Substitutions in a nanobody designed against a cyclin C-terminal domain-containing protein

The target is a cyclin C-terminal domain-containing protein from Euteleostomi.

Target sequence: MDTLTLARFFCEMSLMEMDLVEERGSLLASACLLLALISKDLGGWCPTLQFHSGYRTSDLAPVVRKLYEMLLAPADDKLRAIRNKYSHKVFFEVASLPLVDADILEKALSQ

Starting nanobody, numbered sequentially along the chain: EVQLVESGGGVVQPGGSLRLSCVASRIDIKKRIIAWYRQTPGNQRDWLATILPDGRTTYADSVKGRFTVSRDNAKNTVYLQMNSLRPEDTALYYCRDYAYDYWGQGTLVTVSS

Here is the predicted structure of the unmutated complex.
């Protein structure tokens, strides 16, 4: 499933960023999933996800915005290695997918 | 602390042009997502345009073709070039550091005949 693979890609990338690595693991994982859902046009943070995670979209949004900006930054060697991994067909080439437009992202994050 | 300061607002006639500046301090603007918004009294802030760290830009349909975002990394400044201005463009214009949700104070643009 490419959506979950995309979320895993975002999670691996996020662990290399100091501002993100200090976040609670469940919050960071939920933000990565939300970004993947938005990027795949599968809707946002539905009531079921809110119930099971304990996070509202508003809780996730600041982390999602930082994640989005980090993904746009030039890669160093570690980030390049992660991108190379997720460019293979066994990972559905999710690193090659363009990131969602910023206007679409902000619309999804603003309830 | 991070500051964004907008300037360049003023009064202009319909069909005129204006260039707004957003000068940043305490951040490196070339690594940030910067967006322009405007607001009329009693309404929410409307998104207008975004510039990404790699230089790509996107625009709201209402301003596409008339407004252009650019960046001068040496001056740590983002610009909004507004051409073919209309009375409905009258608003308070803001820049935003998108990921960290910092906003400037705004600069007023008035388009009237």
């Amino acid at each position: 499933m490419d959506t979950l693979t995309l979320a895993r890609f975002f999670c691996e990338m996020s662990l290399m960023e100091m501002d993100l690595v200090e976040e609670r693991g469940s919050l960071l994982a939920s933000a990565c999933l939300l970004l993947a859902l938005i990027s795949k046009d599968l809707g946002g943070w539905c009531p079921t996800l809110q119930f099971h995670s304990g996070y509202r979209t508003s809780d996730l949004a600041p982390v999602v915005r930082k994640l989005y900006e980090m993904l746009l930054a030039p890669a160093d060697d570690k980030l390049r290695a992660i991108r190379n991994k997720y460019s293979h067909k066994v990972f559905f080439e999710v690193a090659s997918l363009p990131l969602v437009d910023a206007d679409i992202l902000e619309k999804a994050l603003s309830q | 602390e991070v500051q964004l300061v907008e300037s360049g607002g003023g009064v202009v006639q319909p069909g005129g042009s204006l260039r707004l500046s957003c000068v940043a301090s305490r951040i490196d603007i070339k690594k940030r997502i910067i967006a322009w918004y405007r607001q009329t009294p009693g309404n929410q802030r409307d998104w207008l345009a975004t510039i990404l760290p790699d230089g790509r830009t996107t625009y709201a349909d209402s301003v596409k073709g008339r407004f252009t975002v650019s960046r001068d990394n040496a001056k740590n400044t983002v610009y909004l070039q507004m051409n073919s201005l209309r009375p409905e463009d009258t608003a308070l214009y803001y820049c935003r550091d998108y990921a960290y949700d910092y906003w400037g104070q705004g600069t007023l643009v008035t388009v009237s005949s």

All structures, and every gain, loss or lack of change described here, are computed rather than measured.

Step 1 introduces L52F, Y98F and Y100H into the nanobody. In CDR2, L52 rests on target L72. In CDR3, Y98 lies against target R65, L105 and E106 and hydrogen-bonds to E106, while Y100 contacts target K66 and hydrogen-bonds to D19. The variant scores far below the starting sequence, which remains the working design. No reliable binding mode emerges. Loss of the Y98 hydroxyl may contribute, but the three effects cannot be separated.

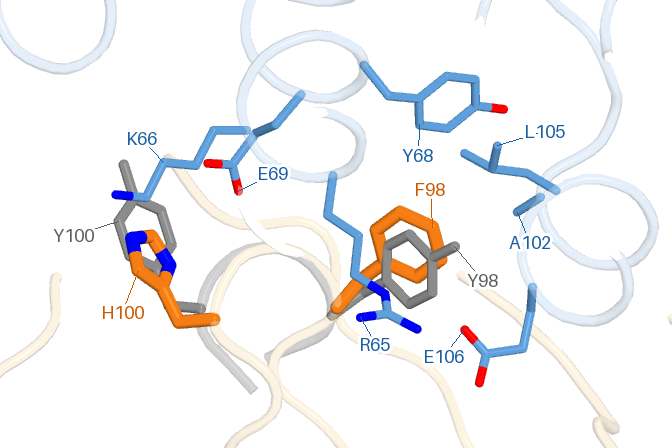
Y98F and Y100H near target R65, K66, L105 and E106, with old side chains gray, new ones orange and target residues blue. Each close-up shows one of several predicted models, with close polar atoms joined by dashes; a bond that most other predictions lack is treated as absent in the text.

Step 2 makes Y100N alone, replacing the tyrosine that reaches target D19 and K66. The substitution is predicted to be tolerated, with essentially no change, and is not adopted. N100 only grazes target K66, and binder A99 loses contact with target R65. The ring and its hydrogen bond therefore appear dispensable in this background.

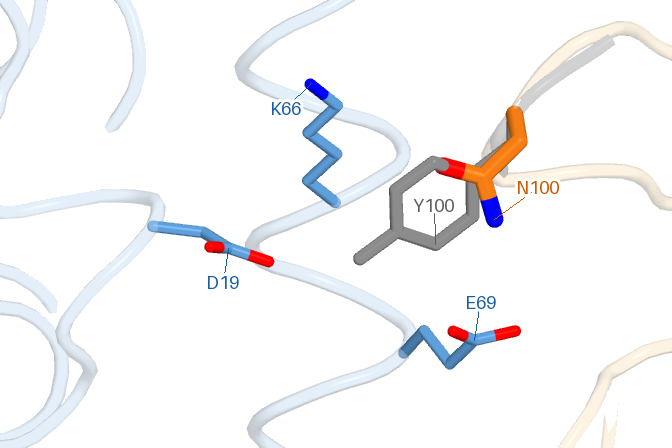
Y100N beside target D19, K66 and E69.

Step 3 combines K31N, at a CDR1 position that skims target E69, with Y98W, at the tyrosine lying among target R65, L105 and E106. The modelled interface improves, and this becomes the working design. W98 keeps those contacts and the hydrogen bond to E106 while also reaching target Y68; N31 only brushes target E69 and P74. The larger indole, still a hydrogen-bond donor, is a plausible contributor, although neither substitution is tested alone.

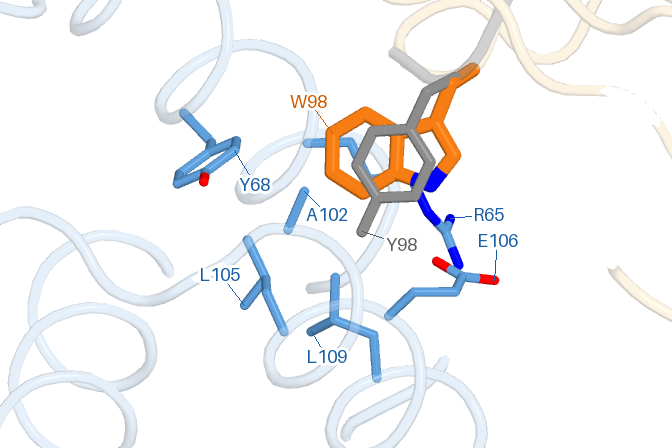
Y98W among target R65, Y68, L105 and E106.

Step 4 tests I33S and D97L. I33 in CDR1 sits against target Y68, E69 and L72, with a backbone hydrogen bond to E69, and D97 in CDR3 lies near the like-charged E69. The pair is computed to be unfavorable and is dropped. S33 keeps the backbone bond and adds another hydrogen bond to E69, but loses the packing. L97 finds no stable partner, and binder A99 parts from target E69. Lost nonpolar contact probably outweighs any relief of charge repulsion.

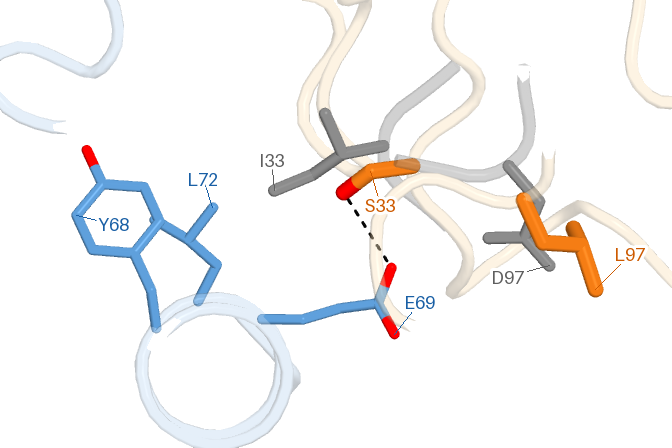
I33S and D97L with target Y68, E69 and L72.

Step 5 brings together R56P, W98D and A99G. R56 in CDR2 lightly touches target L72, W98 spans target R65, Y68, L105 and E106, and A99 in CDR3 tucks against target R65, K66 and E69. By the model, the variant is much less likely to bind, and it is discarded. It cannot be placed reliably on the target. Exchanging a broad ring for a carboxylate near target E106 could be costly, as could the backbone effects of proline and glycine.

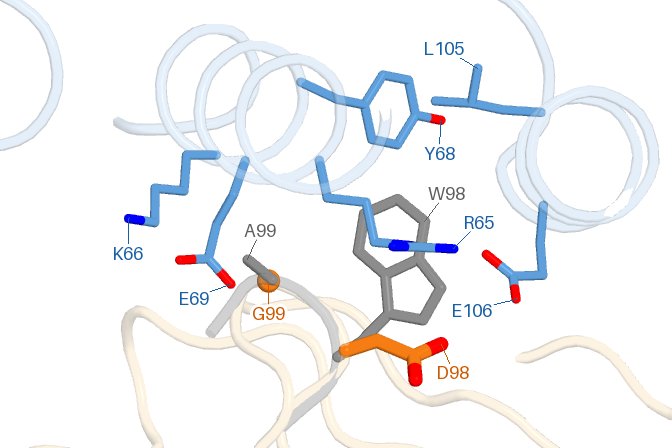
W98D and A99G, overlaid on the earlier design's pose, with target R65, Y68, E69 and E106.

Step 6 makes only A99L, at the alanine facing target R65, K66 and E69. This is predicted to be severely damaging, and alanine stays. With no dependable complex to inspect, the likely explanation is that a methyl group fits against this helix where a leucine lacks room.

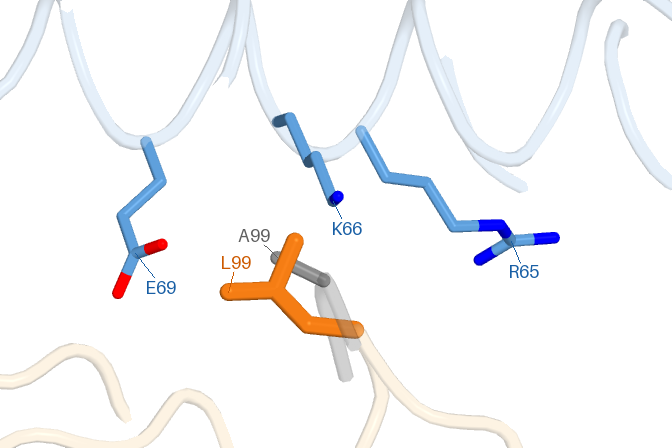
A99L facing target R65, K66 and E69.

Step 7, R32N, replaces a CDR1 arginine that forms a salt bridge with target E69. The variant scores below the working design and is set aside. N32 scarcely reaches E69. New contacts elsewhere, including a hydrogen bond from binder Y37 to target E106, do not compensate, suggesting that the positive charge matters here.

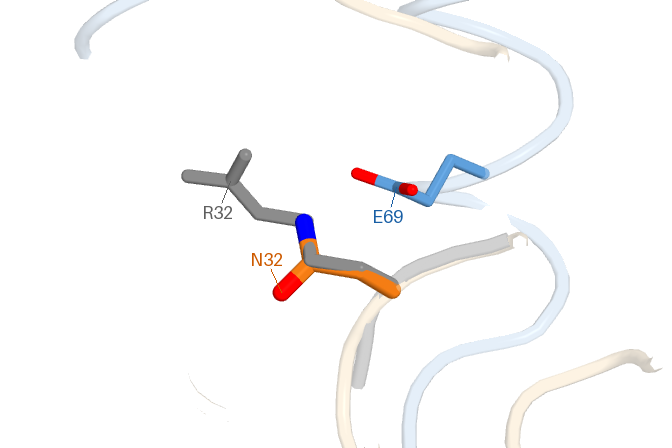
R32N next to target E69.

Step 8 applies R32K, I33L and D54L. R32 pairs with target E69, I33 contacts target Y68, E69 and L72, and D54 in CDR2 has no consistent partner. The combination is computed to be favorable, and all three are carried forward. K32 preserves the salt bridge and also lies along E69, while L33 retains Y68 and the backbone hydrogen bond. Binder L54 and N31 now rest on target P74, and binder P53 on target A73. Added coverage of this nonpolar loop may explain the gain, though no single substitution can be credited.

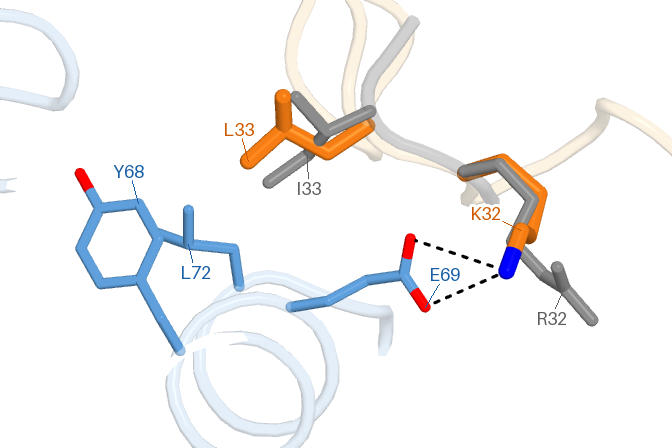
I33L and R32K with target Y68, E69 and L72.

Step 9 makes L52Y, at the CDR2 leucine resting on target L72. The result is more likely to bind, by the model, and becomes the working design. Y52 contacts target Y68, L72 and A102 and hydrogen-bonds to the A102 backbone. Binder L33 and W98 also reach A102, and binder R56 gains a salt bridge with target D101. Tyrosine seems to suit the site because its ring bridges two helical segments while its hydroxyl secures a backbone group.

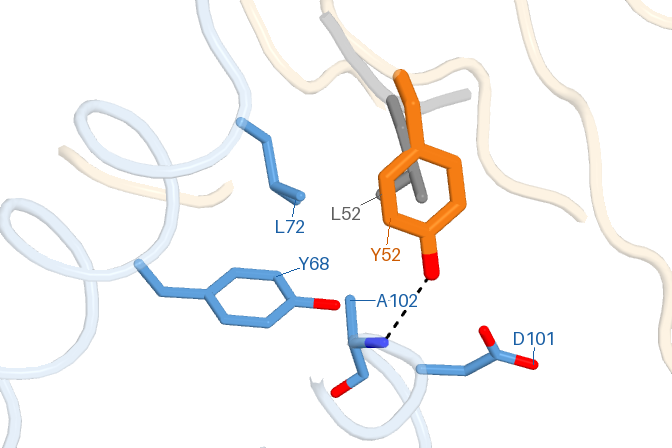
L52Y among target Y68, L72, D101 and A102.

Step 10 alters CDR2 with Y52A, P53L and L54P. Y52 engages target Y68, L72 and A102, P53 meets target L72 and A73, and L54 covers target P74. The modelled interface deteriorates sharply, and none is kept. A52 and L53 make only glancing contact with L72, P54 has no lasting contact, and binder R96 loses its salt bridge with target E106. Removing the ring and moving the proline probably both strips and reshapes the loop's contact surface.

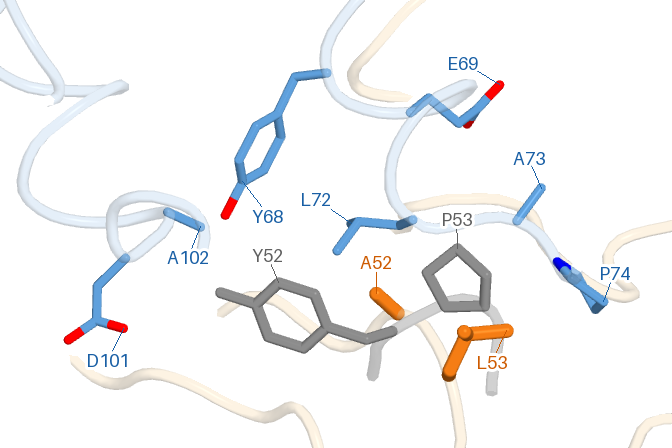
Y52A and P53L with target Y68, L72, A73 and A102.

Step 11 tests R96T in CDR3, where the arginine pairs with target E106 but also sits near the positive target R65. The variant scores far below the working design, so R96 is retained. T96 makes no persistent contact, and binder P53 slips off target A73. The salt bridge appears to be worth much more than the nearby repulsion costs.

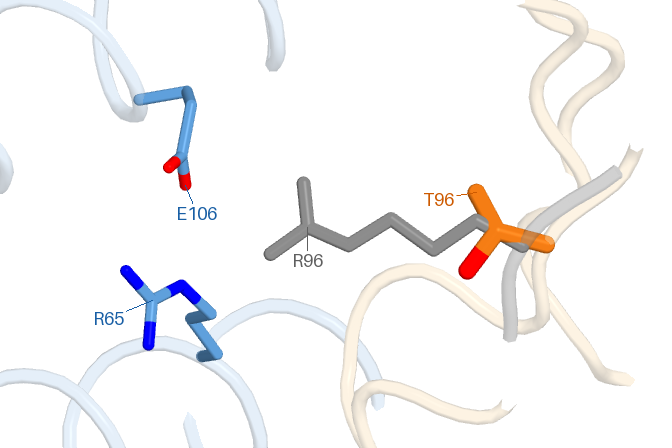
R96T near target R65 and E106.

Step 12 introduces P53K, at the proline lying on target L72 and A73. It is computed to be unfavorable and is not carried forward. K53 contacts target E69 and L72 and hydrogen-bonds to the E69 backbone. However, binder N31 and K32 lose their packing against target P74 and E69, respectively, and binder W98 loses its hydrogen bond to target E106. Accommodating lysine may shift the nanobody enough to loosen established contacts.

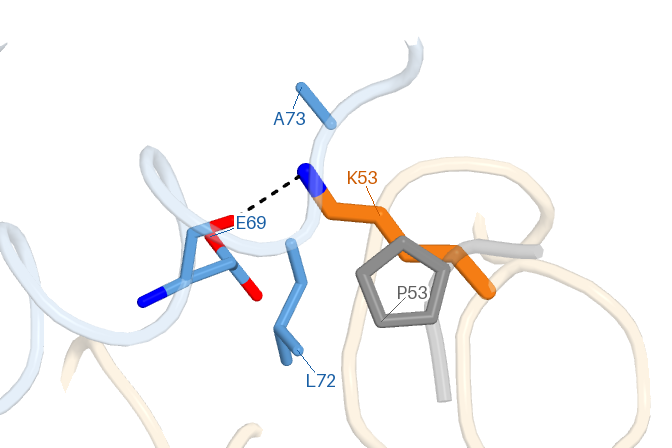
P53K beside target E69, L72 and A73.

Step 13 pairs L33Y with A99K. In the working design, L33 touches target Y68, E69 and A102, and A99 touches target R65 and E69. The pair is predicted to be highly damaging and is rejected. No trustworthy pose is obtained. Crowding is a reasonable guess, since both side chains grow and leucine alone is already disfavored at position 99.

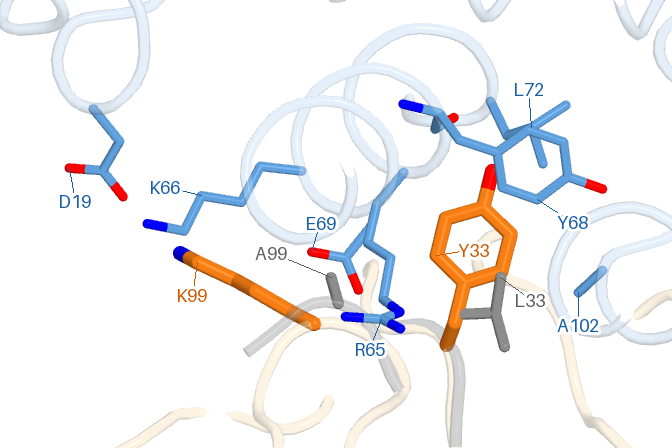
L33Y and A99K, overlaid on the earlier design's pose, with target R65, Y68, E69 and A102.

Step 14 makes P53V and Y100L, replacing the proline on target L72 and A73 and the tyrosine at target D19 and K66. Binding becomes far less likely, by the model, and the working design stands. The variant has no well-defined placement, so contacts cannot explain the loss. The earlier tolerance of Y100N casts some suspicion on P53V, but leucine may suit these charged neighbors less well than asparagine does.

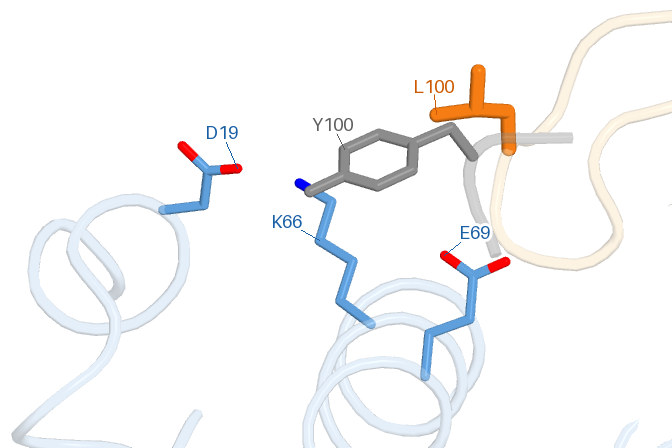
Y100L near target D19, K66 and E69.

Step 15 combines A99F and Y100E, where A99 meets target R65 and E69 and Y100 meets target D19 and K66. The modelled interface deteriorates greatly, and both are dropped. F99 lies on target Y68, E69 and L72, while binder L33 loses Y68 and binder K32 loses its salt bridge. E100 brings a negative charge close to target E69. The phenyl ring probably displaces CDR1, with repulsion adding to the cost.

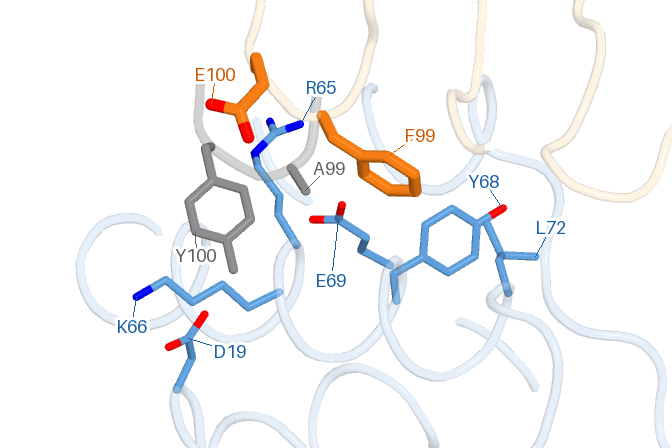
A99F and Y100E with target D19, K66, Y68, E69 and L72.

Step 16 applies Y52L and R96N, replacing the ring on target Y68, L72 and A102 and the arginine paired with target E106. The result is computed to be strongly unfavorable and is not adopted. L52 just brushes A102, N96 has no stable partner, and the salt bridge from binder K32 to target E69 also disappears. Both substitutions probably contribute, given the single changes in steps 9 and 11.

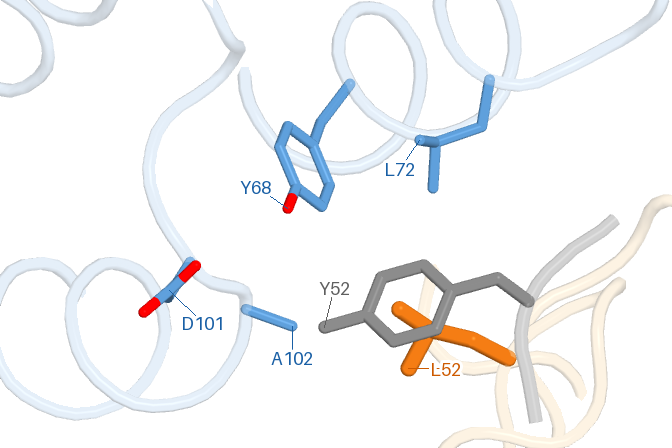
Y52L among target Y68, L72, D101 and A102.

The best design overall is that of step 9, carrying K31N, R32K, I33L, L52Y, D54L and Y98W. It scores far above the starting nanobody, and its interface is predicted with confidence.

Final sequence: EVQLVESGGGVVQPGGSLRLSCVASRIDIKNKLIAWYRQTPGNQRDWLATIYPLGRTTYADSVKGRFTVSRDNAKNTVYLQMNSLRPEDTALYYCRDWAYDYWGQGTLVTVSS

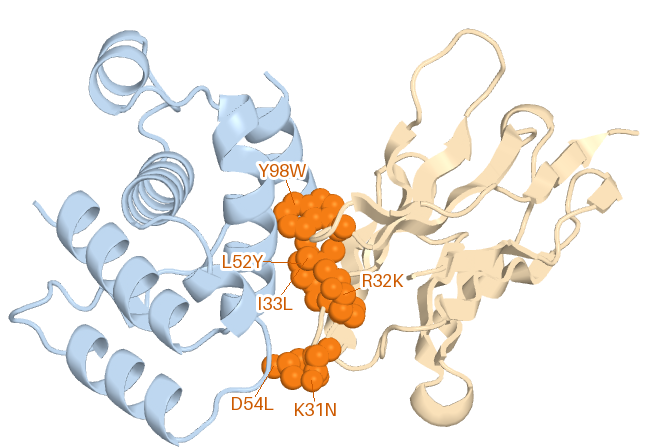
The whole final complex, with the target pale blue, the nanobody pale orange and side chains that differ from the start as orange spheres.

The predictions favor a binder with two aromatic hydrogen-bond donors: tyrosine at 52, spanning target Y68, L72 and A102, and tryptophan at 98, covering target R65, Y68, A102 and L105 and bonding to E106. They also favor positive side chains facing the target's glutamates, with lysine or arginine at 32 for E69 and arginine at 96 for E106. Leucine or isoleucine at 33, proline at 53 and leucine at 54 provide nonpolar contact from target Y68 to P74, although the preferences at 33, 54 and 98 rest on combined substitutions. Position 99 is best left as alanine, whereas 100 accepts asparagine as well as tyrosine, at least in the starting design. The predictions argue against bulk at 99, neutral replacements at 32 or 96, loss of the proline at 53, and small side chains in place of either aromatic anchor.